Antibody Fv design against a DUF2789 domain-containing protein

The target is a DUF2789 domain-containing protein from an unclassified Pseudomonas.

Target sequence: MDAPIHPFSEIFQQLGLNDDPVEIDRWLTTHGPLDNDVKLVDAPFWTDAQRAFLKENYIADSDWIVMIDQLNVALHEHKD

Starting Fv, with heavy (H:) and light (L:) chains each numbered sequentially: VH: EVKLLESGPGLVAPSESLSITCTISGFSSRYYVVSWIRQPPGKGLEWLGVITSKGFRLFNSLFKSRLSITRDNSKSQVFLEMDSLQTDDTAMYYCAKQRGMFSIQYWGQGTSVTVSS VL: EIVMTQSPKFMSTSIGDRVNITCKATQNVGSGLTWYQQKPGQSPQALIFLASKRETGVPARFTGSGSGTDFTLTINNVKSEDLADYFCLQLYGVPFTFGSGTKLEIK

Folding the sequences together gives this model.
């Protein structure tokens, strides 16, 4: 059995944001989409603490890497 | 419009490998998350794994030892490979684009794979 | 893994009826649940995401409710085109898991 992945809500908890799935969806809609050339960690709306958490954990051996890359995708997602 | 199309071998001999290509259009080729799902005949759906935009992967532990998922962003393609197929791997295989973490919104039409001698 | 138990397995109903289909999760999945419709010979199509939000183009007679472990898809005023299999999916935790499905037949 694979190790469990951190739920998407736990990333929002770590970032000090409302972690209810409905509120996460609203937050993503409010702050995204980022321009394709804006890196996740460079987005203007992060506090210093939030940016530091993302920088420290957007690495291959982090337990958070899949969730952070999915956050990156969700923030770059454009309406089709 | 978002579209996904699976292309696979149709028939595979027991113990051989499966390769399926998912070609995706109608959205940014850089930022998308793709899951692979299969549906054995007359049975429910099974999630196989996911690949993120930067190529990070998670697999269903039942298939992890036999499964590889890769992507080529320049061609807007995602690839599923599965080794050591047996007859119970016969199924319709789908690729699907995720919408954040809370929806798998867009599905391909599926490609039928039969494992038989 | 999080097991999604769906009931009923089969339901036969009449045009105009109200139908309830349930999914129960073995663990709290918050509102991280999606409902799908799969018509004969077709791939699944998303109906409801985040437990209660309707996908674009889905008729208002489809509604979703619940959170945590107990979820319901309600089909009001059933129409002949609603003949399909219906599945829930939890996307809260890996592996992502589907409910066993409900076959809806129209009398």
């Amino acid at each position: 059995m694979d190790a469990p992945i951190h739920p998407f809500s736990e990333i929002f908890q770590q970032l000090g944001l409302n972690d209810d799935p409905v509120e996460i969806d609203r937050w993503l809609t409010t702050h995204g989409p980022l321009d394709n050339d804006v890196k996740l960690v460079d987005a203007p709306f992060w506090t210093d603490a939030q940016r530091a958490f993302l920088k420290e954990n957007y690495i291959a051996d982090s337990d958070w890497i899949v969730m952070i890359d999915q956050l990156n995708v969700a923030l770059h997602e454009h309406k089709d | 419009e978002v579209k996904l199309l699976e292309s696979g071998p149709g028939l595979v001999a027991p113990s051989e490998s499966l390769s399926i290509t998912c070609t995706i259009s109608g959205f940014s080729s850089r930022y998308y998350v793709v899951s692979w799902i299969r549906q054995p005949p007359g049975k429910g759906l099974e999630w196989l794994g996911v690949i993120t935009s930067k190529g990070f992967r998670l697999f269903n532990s039942l298939f992890k030892s036999r499964l590889s998922i890769t992507r080529d962003n320049s061609k807007s393609q995602v690839f599923l490979e599965m080794d050591s197929l047996q007859t119970d791997d016969t199924a319709m295989y789908y690729c699907a684009k995720q919408r954040g973490m809370f929806s798998i919104q867009y599905w391909g039409q599926g490609t039928s794979v039969t494992v038989s001698s | 893994e999080i097991v999604m138990t769906q009931s009923p397995k089969f339901m036969s109903t009449s045009i105009g009826d109200r139908v309830n289909i349930t999914c129960k999760a073995t663990q709290n999945v918050g509102s991280g649940l999606t409902w799908y419709q799969q018509k004969p010979g077709q791939s699944p199509q998303a109906l409801i995401f985040l437990a209660s939000k309707r996908e674009t183009g889905v008729p208002a007679r489809f509604t979703g409710s619940g959170s945590g472990t107990d979820f319901t898809l309600t089909i009001n005023n059933v129409k002949s085109e609603d003949l399909a299999d219906y599945f829930c999916l939890q996307l809260y935790g890996v592996p992502f898991t589907f409910g066993s499905g409900t076959k809806l037949e129209i009398k």

None of these binders has been made or tested, so all structures and binding effects are predictions.

With H:G26Y + L:S31L introduced, predicted affinity falls sharply. Beforehand, H:Gly26 has no steady contact and L:Ser31 only grazes the target's Pro21 (residues without a prefix are the target's). The variant cannot be placed reliably, so contacts offer no explanation.

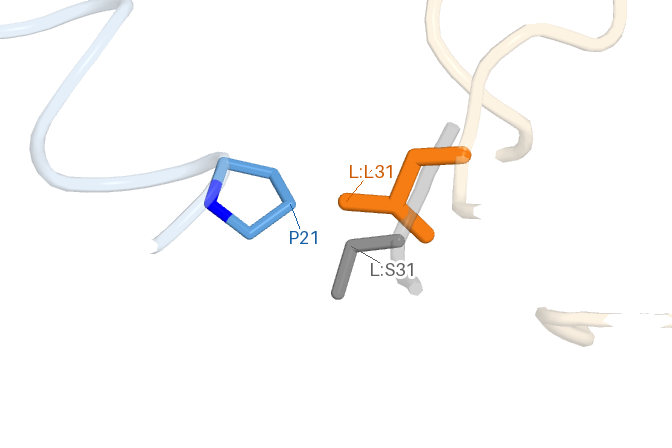
L:S31L beside Pro21, with the old side chain gray, the new one orange and target residues blue. Throughout, dashed lines are the polar contacts of just the one model drawn; the text counts only contacts that most of the models share.

The predicted outcome of H:F56M + L:L50F is a large loss. H:Phe56 starts against Ala60, Ile65 and Asp69, and L:Leu50 against Pro21 and Asp25. Either patch may be sensitive to shape, but this variant's position is also uncertain.

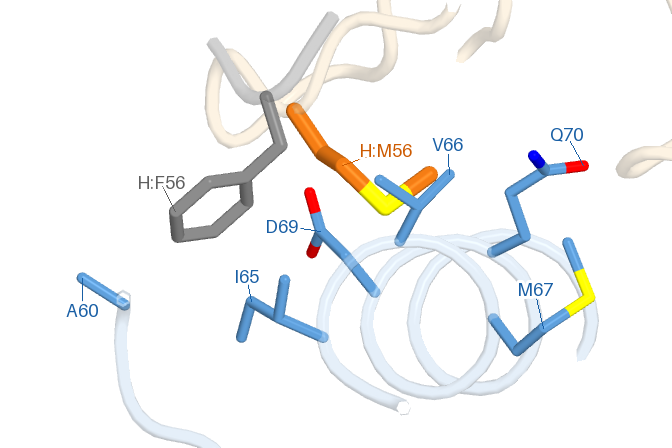
H:F56M near Ala60, Ile65 and Asp69, with the variant laid onto the earlier design's pose.

With H:L58R + H:M101L + L:V29Y + L:V94T in place, modelled engagement is far better than at the start. At the tip of CDR-H3, H:Leu101 keeps methionine's contacts with Phe8 and Gln70 and adds Leu28 and Ala74, suggesting that branched leucine fits better between these helices. H:Arg58 retains Val66 but loses Ile5, L:Thr94 loosens from Ile5, and L:Tyr29 makes no steady contact. Credit cannot be divided, and all four mutations carry forward.

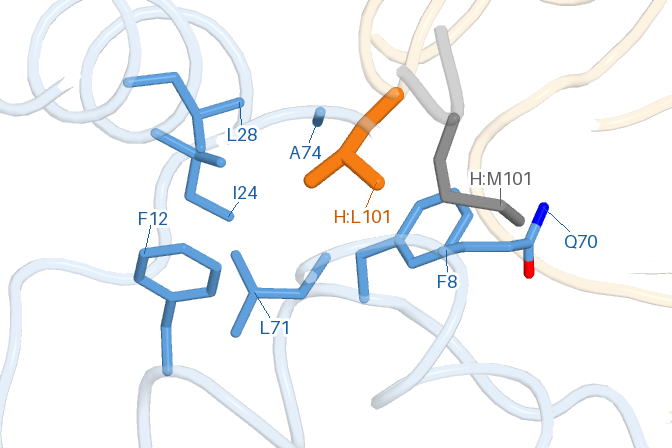
H:M101L among Phe8, Leu28, Gln70 and Ala74.

With H:F56Y + L:G30K added, predicted affinity rises. H:Tyr56 preserves the ring's packing on Ala60, Ile65 and Asp69. Where glycine had no steady contact, L:Lys30 forms a salt bridge with Asp19 and lies against Pro21, plausibly a good match for this acidic loop. The pair joins the best design so far.

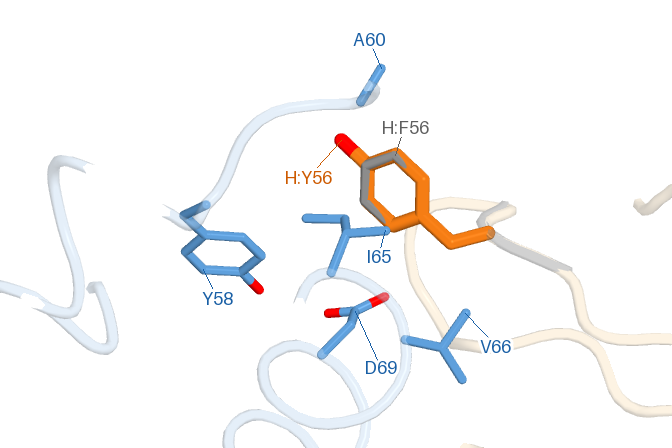
H:F56Y beside Ala60, Ile65 and Asp69.

The computed outcome of H:Y31T + H:G55P + L:Y92R + L:F96L is little change, and the step is not kept. H:Thr31 holds Val73 but gives up Asn36 and His76. L:Arg92 retains Pro7 and the backbone hydrogen bond to Phe8 while losing Ser9 and Pro21. H:Pro55 and L:Leu96 shed faint contacts with Asp69 and Gln70, respectively. New L:Lys30 packing on Ser9 and Asp19 may compensate.

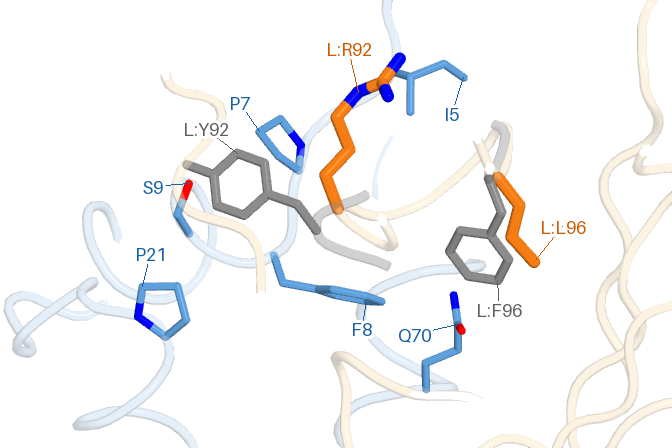
L:Y92R and L:F96L near Pro7, Phe8, Ser9 and Gln70.

With H:S53R + H:L101M + H:F102P + L:F96L in place, modelled engagement is worse than for the best design so far. H:Met101 shifts from Gln70, Leu71 and Ala74 toward Pro21 and Ile24, which H:Pro102 no longer covers. H:Arg53 loses serine's side-chain bond to Asp69, and L:Leu96 leaves Gln70. Poorer hydrophobic filling by CDR-H3 is a plausible cause.

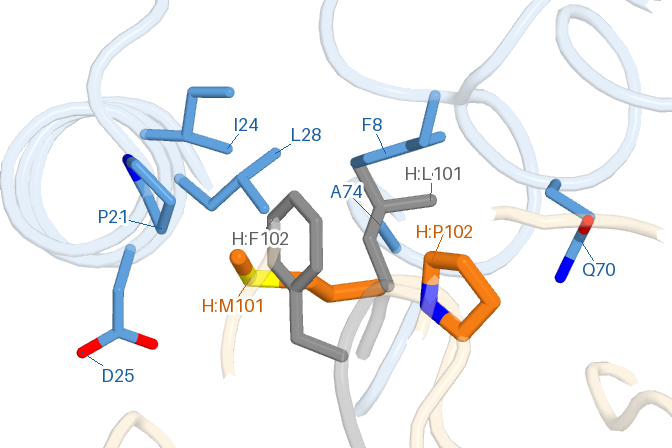
H:L101M and H:F102P among Phe8, Pro21, Ile24 and Leu28.

With H:T52G + H:K54L + H:G100A + L:S31T introduced, predicted affinity drops steeply. Asp69 loses hydrogen bonds from the H:Thr52 side chain and H:Lys54 backbone, although H:Leu54 still packs there. H:Ala100 lacks glycine's backbone bond to Glu77, while L:Thr31 remains peripheral. Stripping partners from these carboxylates probably costs more than nonpolar packing returns.

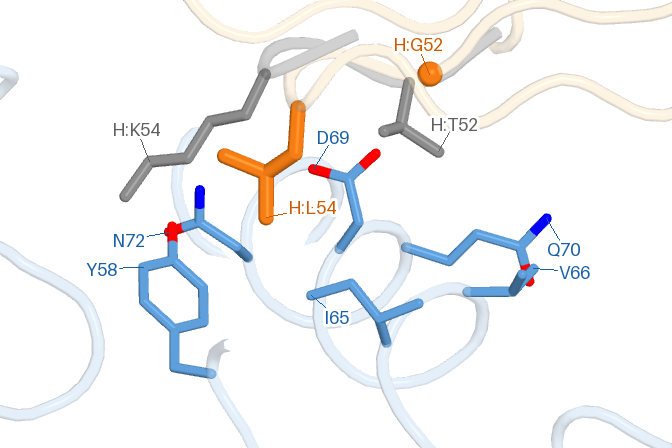
H:K54L and H:T52G around Tyr58, Val66 and Asp69.

The predicted outcome of H:Y31F + H:V50T + H:L101H + L:Y92E is a large loss. Polar H:His101 keeps only Phe8 from leucine's pocket, and L:Glu92 loses tyrosine's hold on Pro7 through Ser9, perhaps repelled by this acidic target. H:Phe31 loses the bond to Asn36, H:Thr50 leaves Gln70, and the binder shifts.

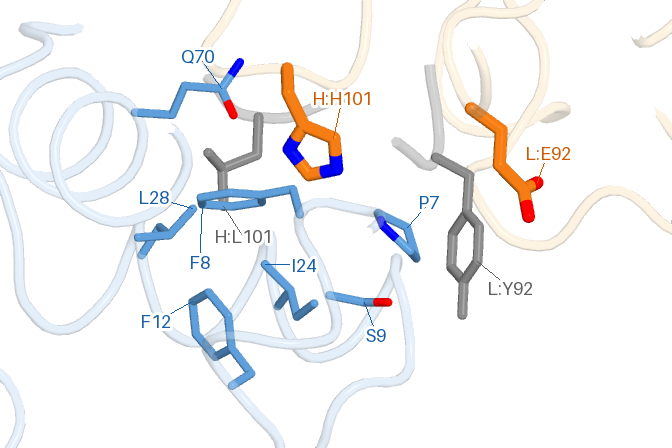
H:L101H and L:Y92E near Pro7, Phe8, Ser9 and Leu28.

With H:K54N + H:R57F + H:Q98Y + H:L101N in place, modelled engagement is far worse. H:Asn101 abandons the hydrophobic pocket, probably a poor home for a small amide. H:Asn54 loses the backbone bond to Asp69, H:Tyr98 replaces a hydrogen bond to Gln70 with packing, and H:Phe57 loses a faint touch on Val66. The binder shifts here too.

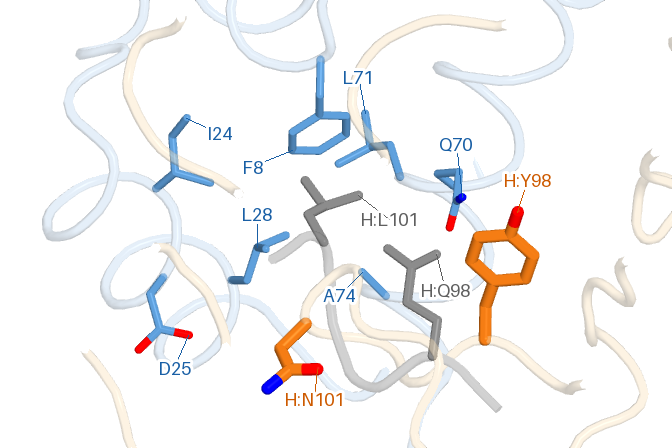
H:L101N and H:Q98Y near Phe8, Leu28 and Gln70.

With H:Y31K + H:R58L introduced, predicted affinity falls. H:Lys31 lies along Asn72, Val73 and His76 but misses Asn36, while H:Leu58 packs on Val66, which arginine now only brushes. Losing Asn36 may matter, though the threonine variant tolerated that. Removing arginine's charge near Asp63 could also contribute.

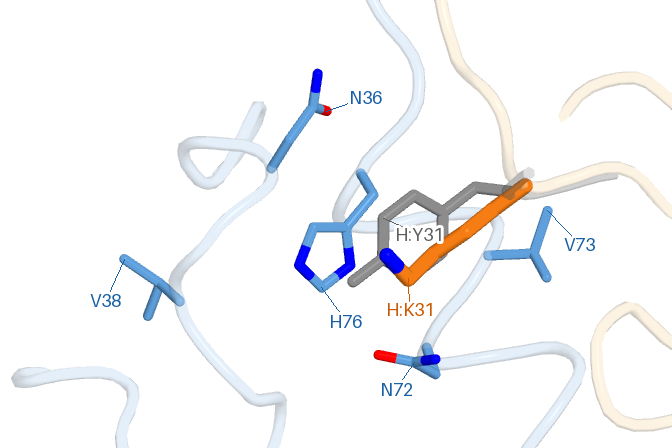
H:Y31K near Asn36, Asn72, Val73 and His76.

The computed outcome of L:Y29E + L:P95L is essentially no change, and neither is retained. L:Glu29 gives up the packing that tyrosine has by now found on Ile5, while L:Leu95 keeps proline's contact there. L:Tyr92 loses its bonds to Phe8 and Ser9, suggesting that this edge of the interface is forgiving.

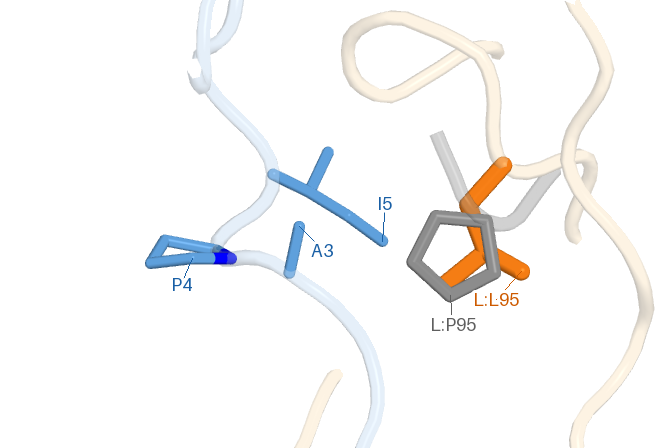
L:P95L beside Ala3, Pro4 and Ile5.

With H:Y31Q + L:Y29L + L:S31K + L:P95W in place, modelled engagement is worse. H:Gln31 bonds to Asn72 but loses Asn36 and Val73. L:Leu29 leaves Ile5, L:Trp95 stays on it, and L:Lys31 reaches Val22. H:Phe102 also loses Phe8, so gains at the rim may not repay weaker central packing.

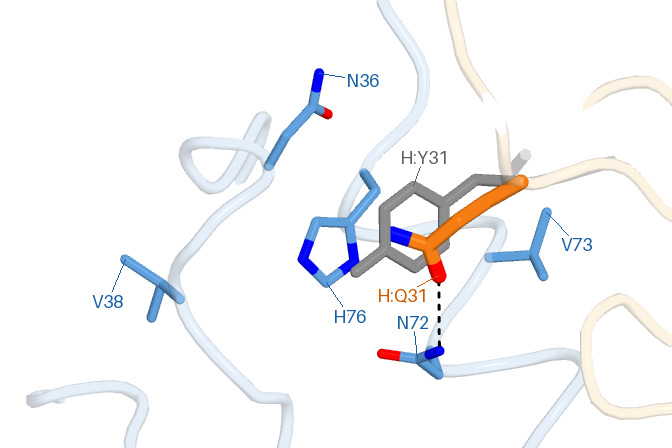
H:Y31Q near Asn36, Asn72, Val73 and His76.

With H:S53K + H:Q98R + L:S31L + L:G32F introduced, predicted affinity falls sharply. H:Lys53 keeps only the backbone bond to Asp69. H:Arg98 still bonds to Gln70, and both it and L:Phe32 reach Phe8, while L:Leu31 and L:Phe32 settle on Pro21. H:Phe102 loses Phe8 and H:Leu101 loses Gln70, suggesting that the added bulk displaces CDR-H3.

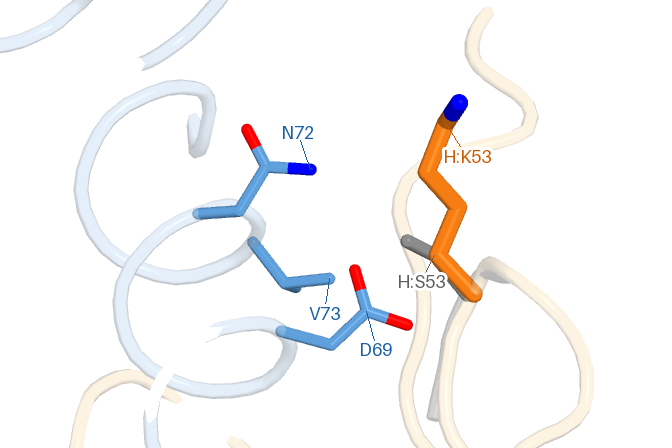
H:S53K beside Asp69, Asn72 and Val73.

The predicted outcome of H:Y31G + H:Y32G + H:L101A + L:Y92K is a large loss. These replace side chains that cover Asn36, Val73 and His76, fill the pocket by Leu28, and lie along Pro7. Too much packing is probably removed at once, but no reliable pose emerges to confirm this.

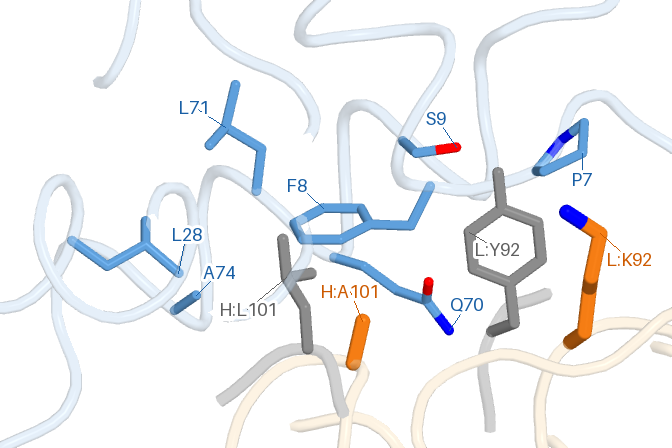
H:L101A and L:Y92K near Pro7, Phe8, Leu28 and Ala74.

With H:K54V + L:F96Y in place, modelled engagement is far worse. L:Tyr96 turns a glancing contact with Gln70 into a hydrogen bond. H:Val54, however, loses Tyr58 and the backbone bond to Asp69, and H:Tyr31 detaches from Asn36. Lysine's length and charge may help seat CDR-H2.

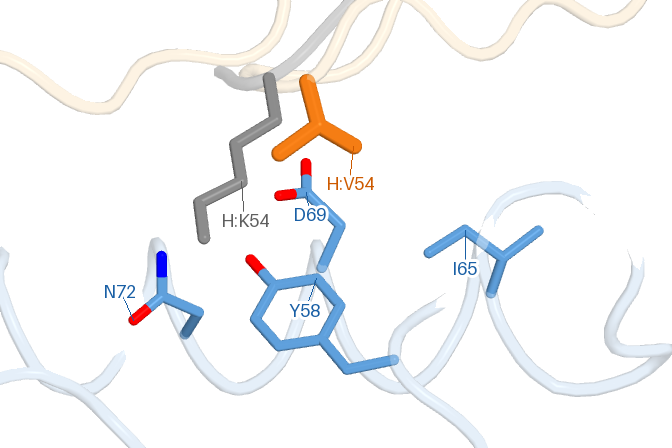
H:K54V near Tyr58, Ile65 and Asp69.

With H:Y31Q + H:V50Y + H:R99Y + L:G93F introduced, predicted affinity drops steeply. New hydrogen bonds join H:Gln31 to Asn72 and His76, H:Tyr50 to Gln70, and H:Tyr99 to Asp25, while L:Phe93 packs on Pro7. Yet H:Gln31 misses Asn36, H:Gln98 loses its Gln70 bond, and H:Leu101 leaves Leu28. The added rings may disturb the existing fit.

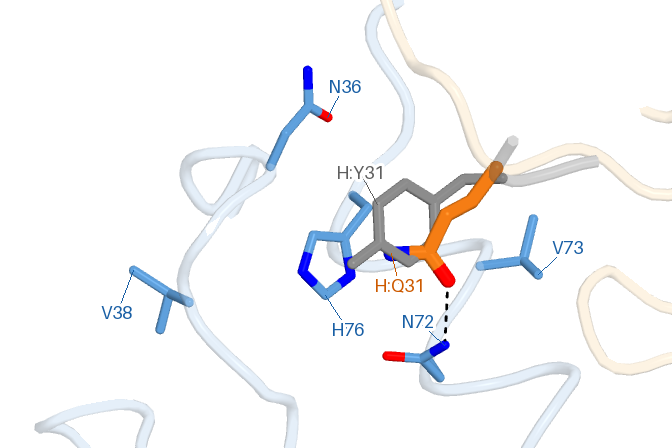
H:Y31Q near Asn36, Asn72, Val73 and His76.

The predicted outcome of L:G32A + L:F96Y is an improvement, and both are kept. L:Ala32 packs on Pro21, which glycine only grazed, apparently without phenylalanine's crowding. L:Tyr96 again bonds to Gln70, although L:Tyr92 loses Pro21 and its Ser9 bond. This points to H:K54V as the likelier culprit in the earlier pairing.

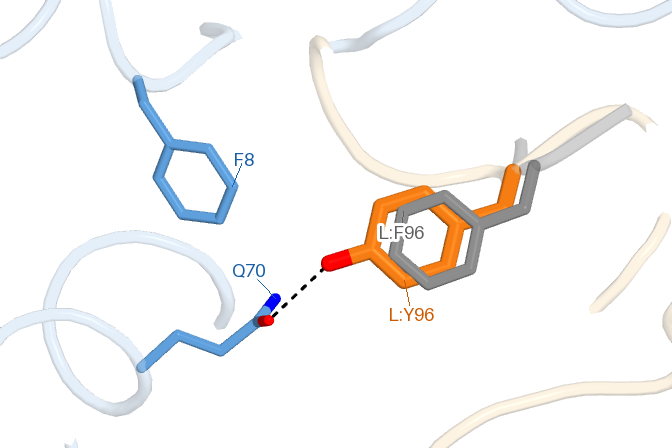
L:F96Y near Phe8 and Gln70.

This design is the best overall, with a confidently modelled interface and far better predicted binding than the start. It carries H:F56Y + H:L58R + H:M101L + L:V29Y + L:G30K + L:G32A + L:V94T + L:F96Y.

Final sequence: VH: EVKLLESGPGLVAPSESLSITCTISGFSSRYYVVSWIRQPPGKGLEWLGVITSKGYRRFNSLFKSRLSITRDNSKSQVFLEMDSLQTDDTAMYYCAKQRGLFSIQYWGQGTSVTVSS VL: EIVMTQSPKFMSTSIGDRVNITCKATQNYKSALTWYQQKPGQSPQALIFLASKRETGVPARFTGSGSGTDFTLTINNVKSEDLADYFCLQLYGTPYTFGSGTKLEIK

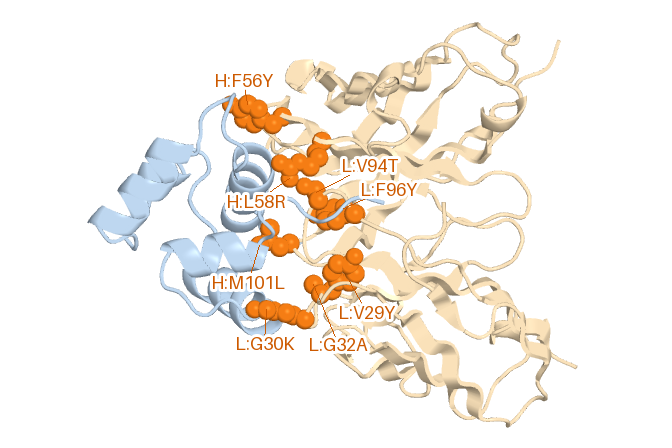
The final complex, with the target pale blue, the binder pale orange and side chains that differ from the start as orange spheres.

The predictions favor a hydrophobic CDR-H3 tip, with H:Leu101 among Phe8, Leu28, Gln70 and Ala74, and H:Phe102 over Phe8, Pro21 and Ile24. They favor hydrogen bonds to Asp69 from H:Thr52 and the backbones of H:Ser53 and H:Lys54, with an aromatic ring at H:56. Gln70 suits polar partners at H:Gln98 and L:Tyr96. Lysines at L:30, L:53 and H:97 complement Asp19, Asp25 and Glu77, and a small alanine at L:32 fits against Pro21. Tyrosines at H:31 and L:92 cover the flanks, though threonine and arginine, respectively, are tolerated in one combination.

The predictions argue against polar or very small residues at H:101, replacing H:Lys54, an acid at L:92, and extra bulk that displaces CDR-H3. Because every step combines mutations, these preferences remain inferences about individual positions.